User: My starting design is a nanobody against a Dabb family protein from Eubacteriales. How does it sit?

Target sequence: MMITHVVFFKMKSEALGKTGNENAQELAEKFQKISEKIPGVISTETGHNYNREERFYDMCLNQKFESKEALEKYLVHPLHLKVREFVFQVIDHRIVVDYEFH

Starting design: QVQLVESGGGLVQAGDSLTLSCAASGRLKDFEVFGWFRQHPGKEREFVASITRYLYVTYYADSVKGRFTISRDDVKNMVYLQMNSLKPEDTAVYYCAAFSSSPDDDDDPFGFYWGQGTQVTVSS

Predicted structure:
Amino acid sequence: MMITHVVFFKMKSEALGKTGNENAQELAEKFQKISEKIPGVISTETGHNYNREERFYDMCLNQKFESKEALEKYLVHPLHLKVREFVFQVIDHRIVVDYEFH
Amino acid sequence: QVQLVESGGGLVQAGDSLTLSCAASGRLKDFEVFGWFRQHPGKEREFVASITRYLYVTYYADSVKGRFTISRDDVKNMVYLQMNSLKPEDTAVYYCAAFSSSPDDDDDPFGFYWGQGTQVTVSS
């Protein structure tokens, strides 16, 4: 059973001396880069919300993994943990959906 | 707020074993990943080991594979690092780290926490 991992991010308006949009762009690039290096990641797609009203989330991460174990290997991987440190500095909150597929 | 307190460091000889402990003030199951990092004098912190909360999947730095084991006890709210066959190059300050699901989930405003560190010194 493969896994789809979907994350929606709400960015801080400003963090680390950069705007929310600048940090969202950097975050997307970080996820793409580590996905190329971590085994078991099938695909990584990022999207920036063209709707900019306050109630909307700012960015989506959509990843597919070979299995639940591959997702967890990704979560514990030191490259991902470094990206996670950045995430928590630049976002207000996130929501996550993980589901199985064939 | 979450606090992490490491213990179990000390001075040992090469080949000895040590167990590091990390006590968490919150519930361990509220954190997606726990990790151990270490810092050698004058260097940046480096990754040592990590463990997930659901499947208890682990990852180890190449320099410690086969010698170190990370584990967790959710009943005691403890994370452990068993260190066997210690070498002088393992000398460092060891830090426990916790990574939550989200900075806005429940009472977790940061989503990422470090302990204060515990010194491990391995003499030849």
């Amino acid at each position: 059973m493969m896994i789809t991992h979907v994350v929606f991010f709400k960015m801080k308006s400003e963090a680390l001396g950069k705007t929310g949009n600048e940090n969202a762009q950097e975050l997307a690039e970080k996820f793409q880069k580590i996905s190329e290096k971590i085994p078991g990641v099938i695909s990584t797609e990022t999207g920036h919300n063209y709707n900019r009203e306050e109630r909307f989330y700012d960015m989506c991460l959509n990843q597919k993994f070979e299995s639940k174990e591959a997702l967890e290997k990704y979560l514990v991987h030191p490259l991902h943990l470094k990206v996670r440190e950045f995430v928590f500095q630049v976002i207000d909150h996130r929501i996550v959906v993980d589901y199985e597929f064939h | 707020q979450v606090q992490l307190v490491e213990s179990g460091g000390g001075l040992v000889q090469a080949g000895d074993s040590l167990t590091l402990s990390c006590a968490a003030s919150g519930r361990l199951k509220d954190f997606e990943v726990f990790g151990w990092f270490r810092q050698h004098p004058g260097k940046e912190r480096e990754f040592v080991a990590s463990i997930t909360r659901y499947l208890y999947v682990t990852y180890y730095a190449d320099s410690v594979k086969g010698r170190f084991t990370i584990s967790r006890d959710d009943v005691k709210n403890m994370v452990y690092l068993q260190m066997n066959s210690l070498k002088p190059e393992d000398t460092a300050v060891y830090y426990c780290a916790a990574f939550s699901s989200s900075p806005d989930d429940d009472d977790d405003p940061f989503g990422f926490y470090w302990g204060q560190g515990t010194q491990v010194t391995v003499s030849s």

Model: It lies along a mostly helical surface. Its CDR2 loop covers the target from K68 to P78, while framework F47 rests on target P78 and L81. In CDR1, E32 forms salt bridges with target R84 and R94, and CDR3 meets target L81, R84 and E85. Numbering is sequential along each chain and follows no antibody scheme. All structures and binding effects here are computed, not measured.

User: What does the replacement L55→R do in CDR2?

Model: It is predicted to impair binding severely. Binder L55 lies against target K68 and E72, with a backbone hydrogen bond to E72, whereas the arginine candidate has no reliable placement. A positive charge beside target K68 may be unfavorable.

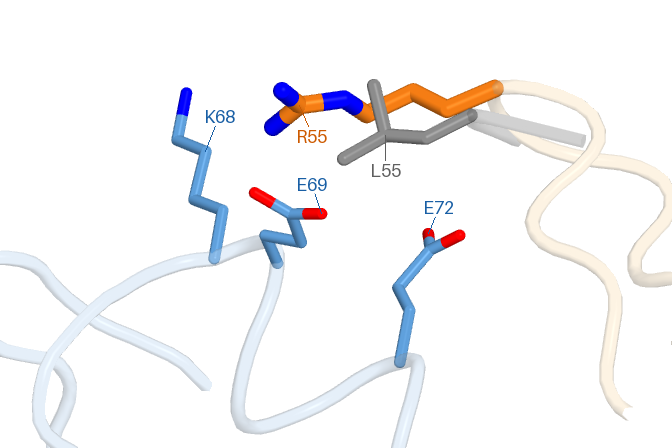
L55→R laid onto the earlier pose, with the old side chain gray, the new one orange and target K68, E69 and E72 blue. Dashes in these pictures mark polar contacts in a single prediction; the text counts only contacts that most of the models share.

User: And Y54→W, next door?

Model: This candidate is a better predicted binder and becomes the best design so far. Tyrosine only grazes target E72, while tryptophan settles against E72 and L75, probably because its broader ring covers more of the helix. Elsewhere, binder F110 and F112 gain contact with target F88, and binder E32 leaves target L75.

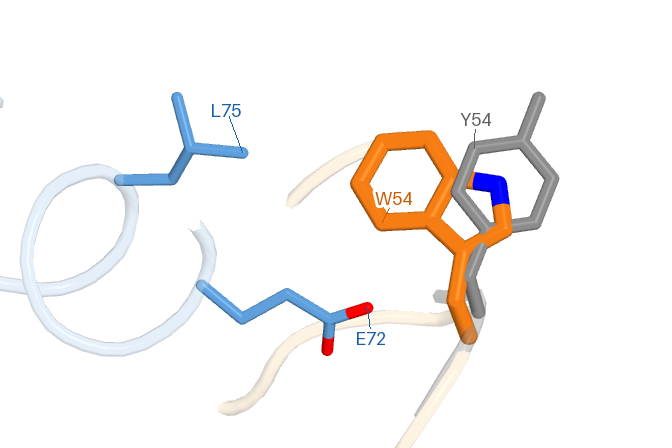
Y54→W beside target E72 and L75.

User: What about L55→Y together with F110→M in CDR3?

Model: The pair makes a far poorer predicted binder and is dropped. Beforehand, binder L55 touches target K68 and E72, and binder F110 touches target V87, F88, I91 and R94. Afterwards no dependable pose emerges, and this candidate alone cannot separate the two effects.

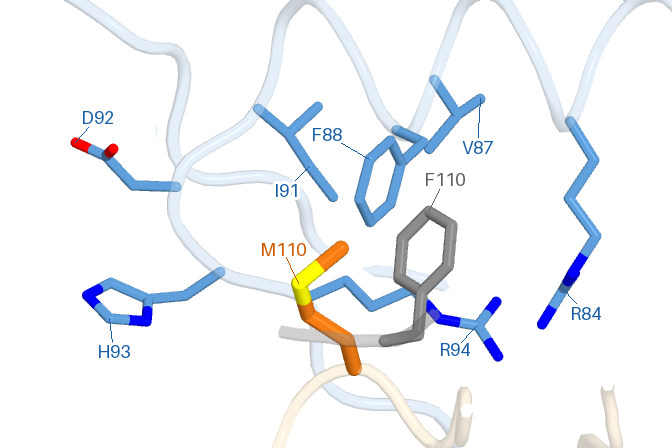
F110→M with target R84, V87, F88, I91, D92, H93 and R94.

User: Suppose F110→M comes with F99→I, also in CDR3?

Model: That combination is predicted to improve binding, so both replacements join W54 in the best design so far. Binder F99 rests on target L81, whereas isoleucine only brushes R84 and F88. Binder M110 keeps just target F88 from the phenylalanine's patch, and binder F112 gains target L81. Removing two rigid rings may let the loop settle better, but the contacts do not clearly explain the gain, and neither replacement earns separate credit.

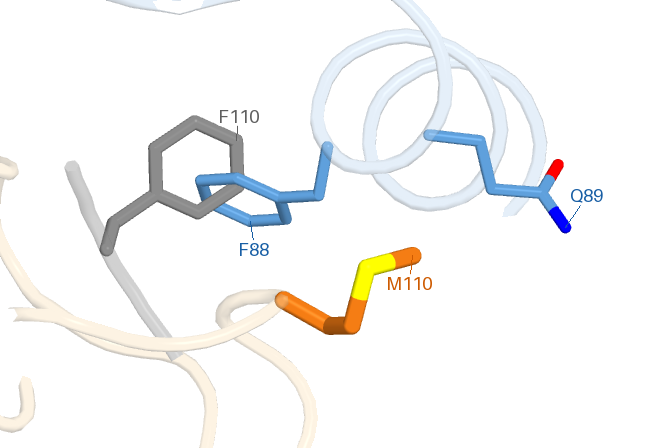
F110→M near target F88 and Q89, with the old binder laid onto the new pose.

User: How does E32→D in CDR1 fare with S50→V in CDR2?

Model: Together they are predicted to impair binding greatly. Binder E32 pairs with target R84, and binder S50 hydrogen-bonds to the backbone of target V76. Aspartate has less reach and valine lacks a hydroxyl, so either bond could suffer, though the new complex is too uncertain to tell.

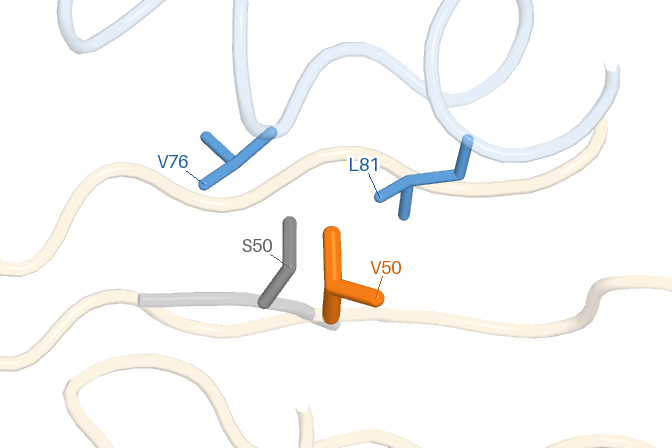
S50→V beside target V76 and L81.

User: What happens with L55→F plus S101→G in CDR3?

Model: The result is a much poorer predicted binder. Leucine contacts target K68, E69 and E72; phenylalanine loses both E69 and the backbone hydrogen bond to E72. Glycine forms a backbone hydrogen bond to target R94, which serine hardly reaches, but that does not rescue the pair.

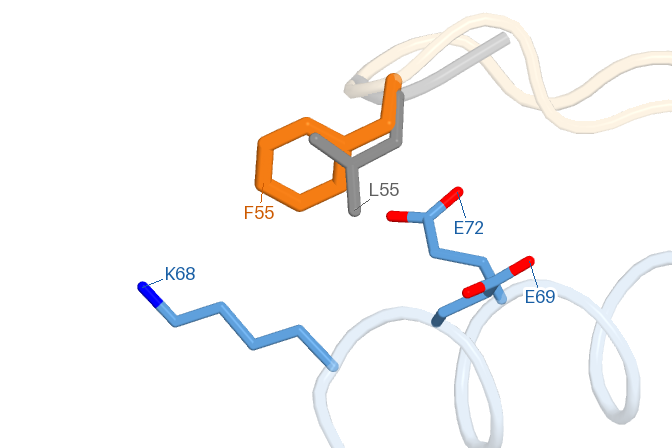
L55→F with target K68, E69 and E72.

User: And L55→Y alone?

Model: It is predicted to impair binding sharply. Leucine's fit against target K68, E69 and E72 gives way to a complex that cannot be modelled with confidence. The ring may be too bulky, and could also account for the earlier result with F110→M.

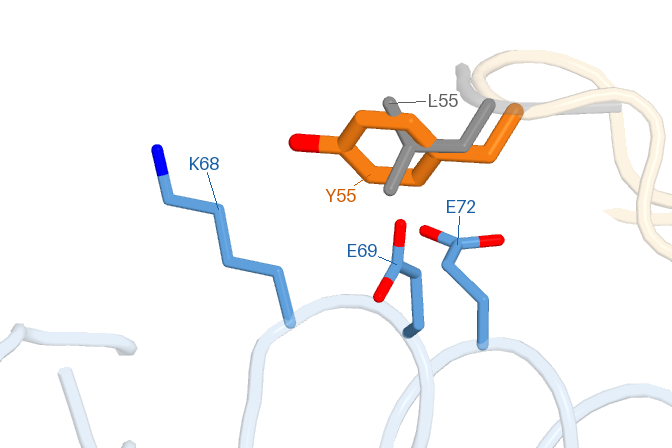
L55→Y near target K68, E69 and E72.

User: What about L55→F alone?

Model: This too is a far poorer predicted binder, even without S101→G. The ring touches target K68 and E72, but the E69 contact and the backbone bond to E72 again disappear. Since phenylalanine is hydrophobic like leucine, shape seems to matter here.

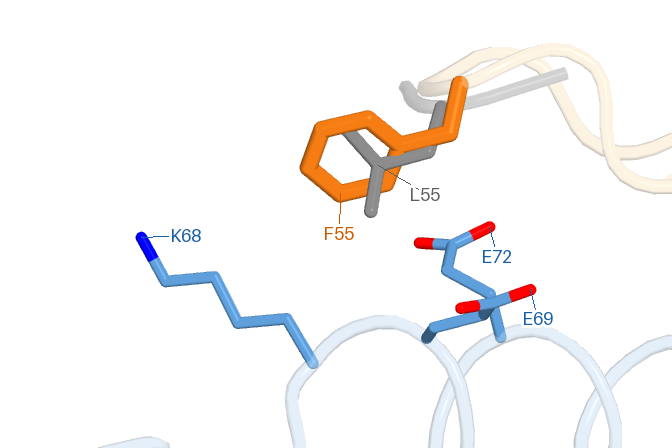
L55→F beside target K68, E69 and E72.

User: Further along CDR2, what does Y59→L do?

Model: It is predicted to impair binding heavily. Tyrosine spreads across target K73, V76, H77 and P78 and hydrogen-bonds to H77. Leucine offers neither a flat ring nor a hydroxyl, which may be why no convincing pose remains.

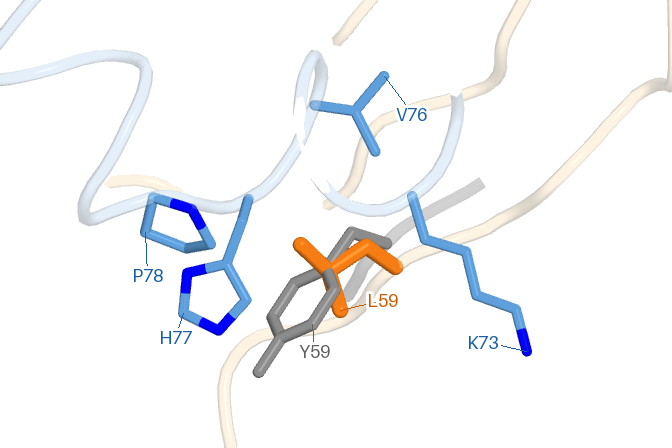
Y59→L with target K73, V76, H77 and P78.

User: And its neighbor, T58→Y?

Model: Tyrosine there gives a much poorer predicted binder. Binder T58 bonds to target K73 through its backbone, and the candidate has no trustworthy placement. A backbone contact does not explain why the side chain matters.

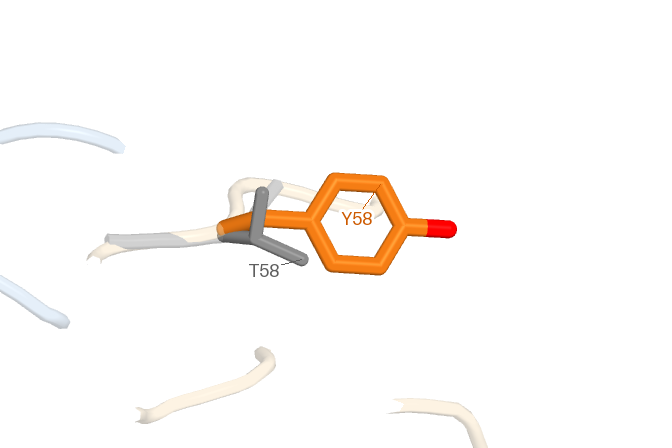
T58→Y laid onto the earlier pose, with no target residue close enough to draw.

User: How does T58→I compare?

Model: It is also predicted to impair binding severely against the best design so far. The pose is again uncertain, so the bond to target K73 cannot be assessed. Isoleucine keeps threonine's branching, which suggests that the hydroxyl or the smaller size helps hold CDR2 in shape.

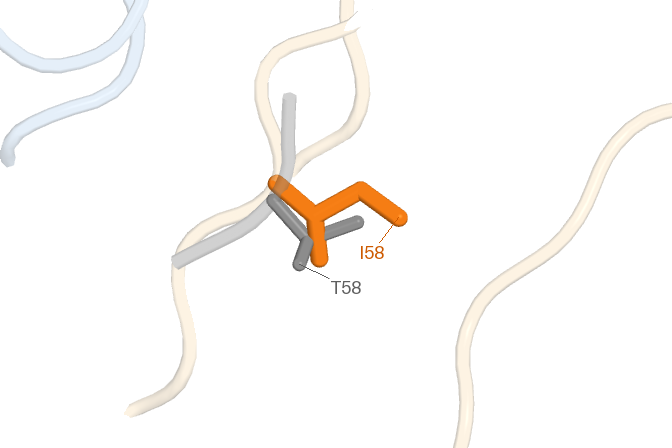
T58→I laid onto the earlier pose, without any target residue near enough to show.

User: What comes of T52→G in CDR2?

Model: Glycine is predicted to improve binding and is carried forward with W54, I99 and M110. Threonine touches target E72 and V76 and hydrogen-bonds to E72, while glycine scarcely meets either. However, the backbones of binder R53 and W54 now bond to target E72, so removing the side chain plausibly lets the loop close around that carboxylate. Binder M110 also gains target H93, although binder L55 and Y59 lose their packing against target E72 and V76, respectively.

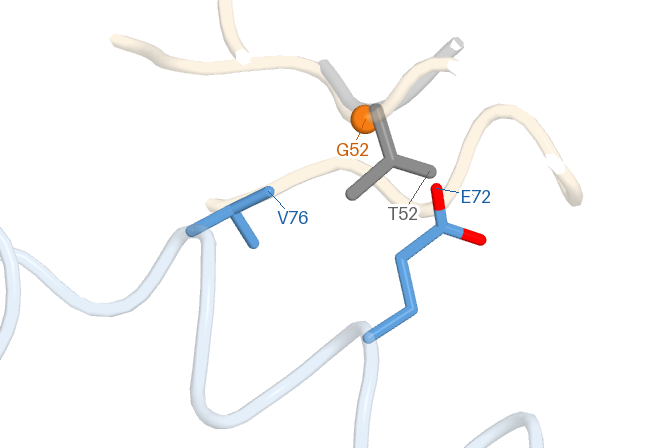
T52→G beside target E72 and V76.

User: What about S50→T?

Model: It yields a poorer predicted binder. Both residues touch target V76 and hydrogen-bond to its backbone. Binder Y56 and V57 gain backbone bonds to target E72, and binder I99 reaches target L81, but binder F47 loses L81 and binder M110 loses target H93. The extra methyl may nudge the interface into a less favorable fit.

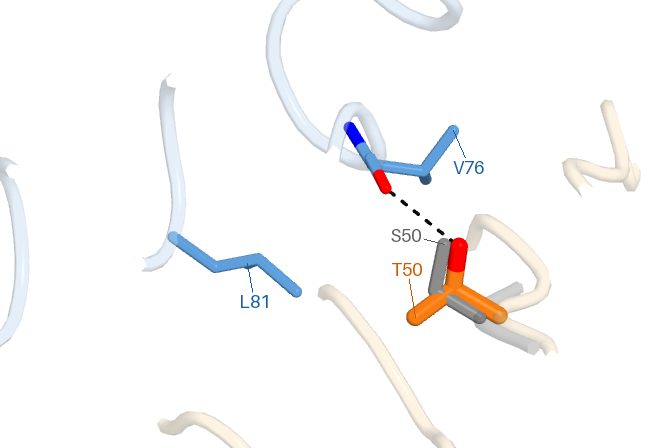
S50→T with target V76 and L81.

User: And I99→A in CDR3?

Model: This replacement is predicted to impair binding. Isoleucine spans target R84 and F88, while alanine keeps only R84, and binder M110 loses target I91 and H93. Contacts gained at target E72 and L75 apparently do not make up for looser CDR3 packing.

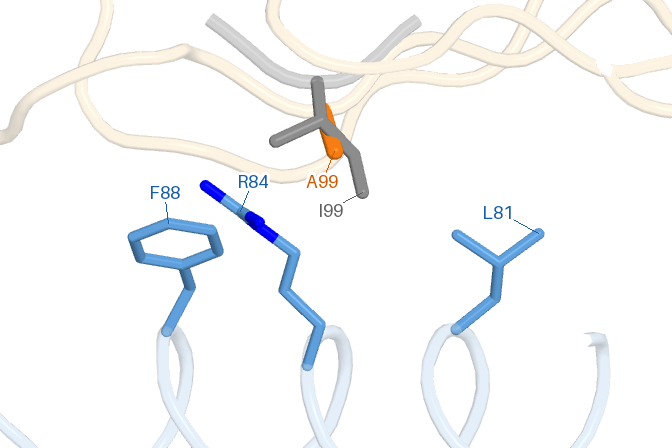
I99→A near target L81, R84 and F88.

User: What does R53→W do in CDR2?

Model: The candidate is a poorer predicted binder. Either residue bonds to target E72 through its backbone, and binder L55 regains packing on E72, so the contacts leave the decline unexplained.

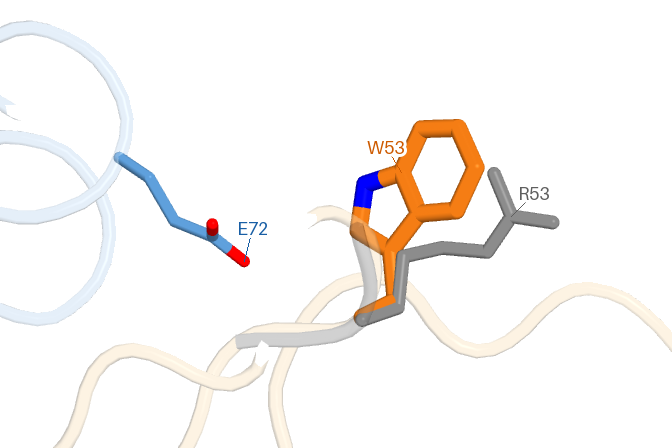
R53→W beside target E72.

User: How about L55→I with G111→L in CDR3?

Model: These are predicted to impair binding greatly. Binder residue 55 trades packing on target K68 for E72, and L111 presses on target F88, which glycine only skims. Despite other gains at target E72 and L75, binder R53 loses its bond to E72, while binder I99 and M110 lose target R84 and I91, respectively. Both loops may be shifting.

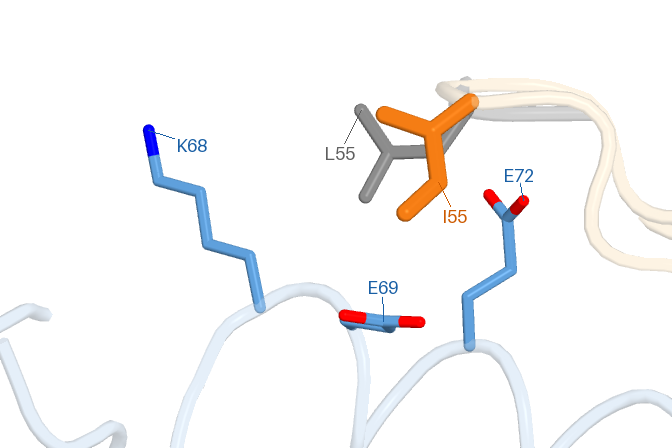
L55→I with target K68, E69 and E72.

User: And L55→I by itself?

Model: It is a poorer predicted binder, though less drastically so, which suggests that G111→L adds harm in the pair. Isoleucine keeps target E69 and the backbone bond to E72, but again swaps packing on K68 for E72. New backbone bonds from binder Y56 and V57 to target E72 do not compensate. Branching nearer the backbone may suit this spot less well.

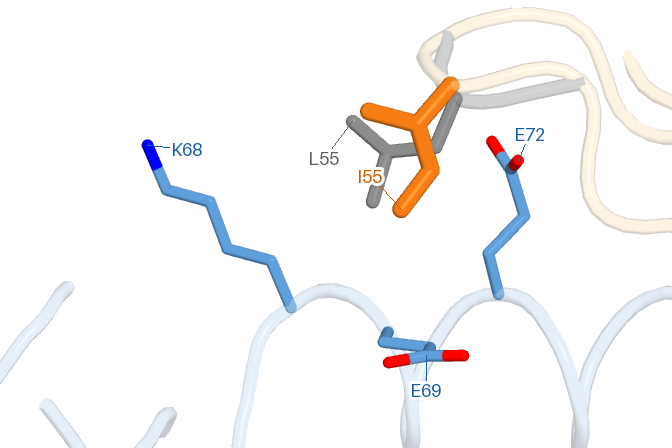
L55→I near target K68, E69 and E72.

User: What happens with W54→R and V57→A, both in CDR2?

Model: Predicted binding is about unchanged, so the best design so far stays. Arginine loses tryptophan's packing on target E72 but keeps the backbone bond. Alanine retains valine's contacts with target E72 and K73 and adds a backbone bond to E72. Binder Y56 and T58 also gain backbone bonds, so losses and gains may cancel.

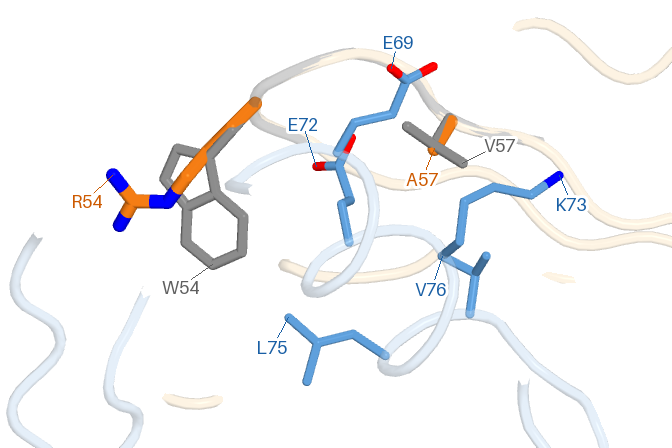
V57→A and W54→R with target E69, E72, K73, L75 and V76.

User: Which design is best overall?

Model: The one carrying T52→G, Y54→W, F99→I and F110→M. It is a far better predicted binder than the start, with a confidently modelled interface.

Its sequence is: QVQLVESGGGLVQAGDSLTLSCAASGRLKDFEVFGWFRQHPGKEREFVASIGRWLYVTYYADSVKGRFTISRDDVKNMVYLQMNSLKPEDTAVYYCAAISSSPDDDDDPMGFYWGQGTQVTVSS

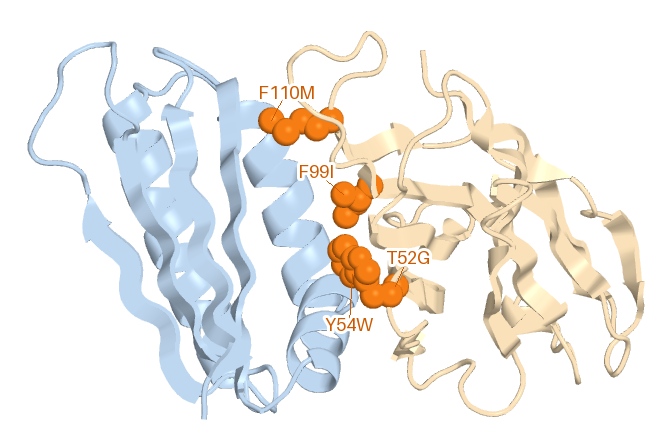
The whole final complex, with the target pale blue, the binder pale orange and side chains that differ from the start as orange spheres.

User: So what does this target want from a binder?

Model: The predictions favor a CDR2 whose backbone hydrogen-bonds to target E72, with glycine at binder position 52 and leucine at 55 against target K68 and E69. Tryptophan is preferred to tyrosine at 54, though arginine paired with A57 does about as well. They also favor keeping binder S50 at target V76, Y59 over target H77 and P78, and E32 paired with target R84. In CDR3, hydrophobic I99, M110 and F112 gather around target F88.

In the binder, they disfavor arginine, aromatic rings or isoleucine at 55, larger residues at 58, leucine at 59, threonine at 50, tryptophan at 53 and alanine at 99. Fit appears to matter more than added bulk or extra contacts.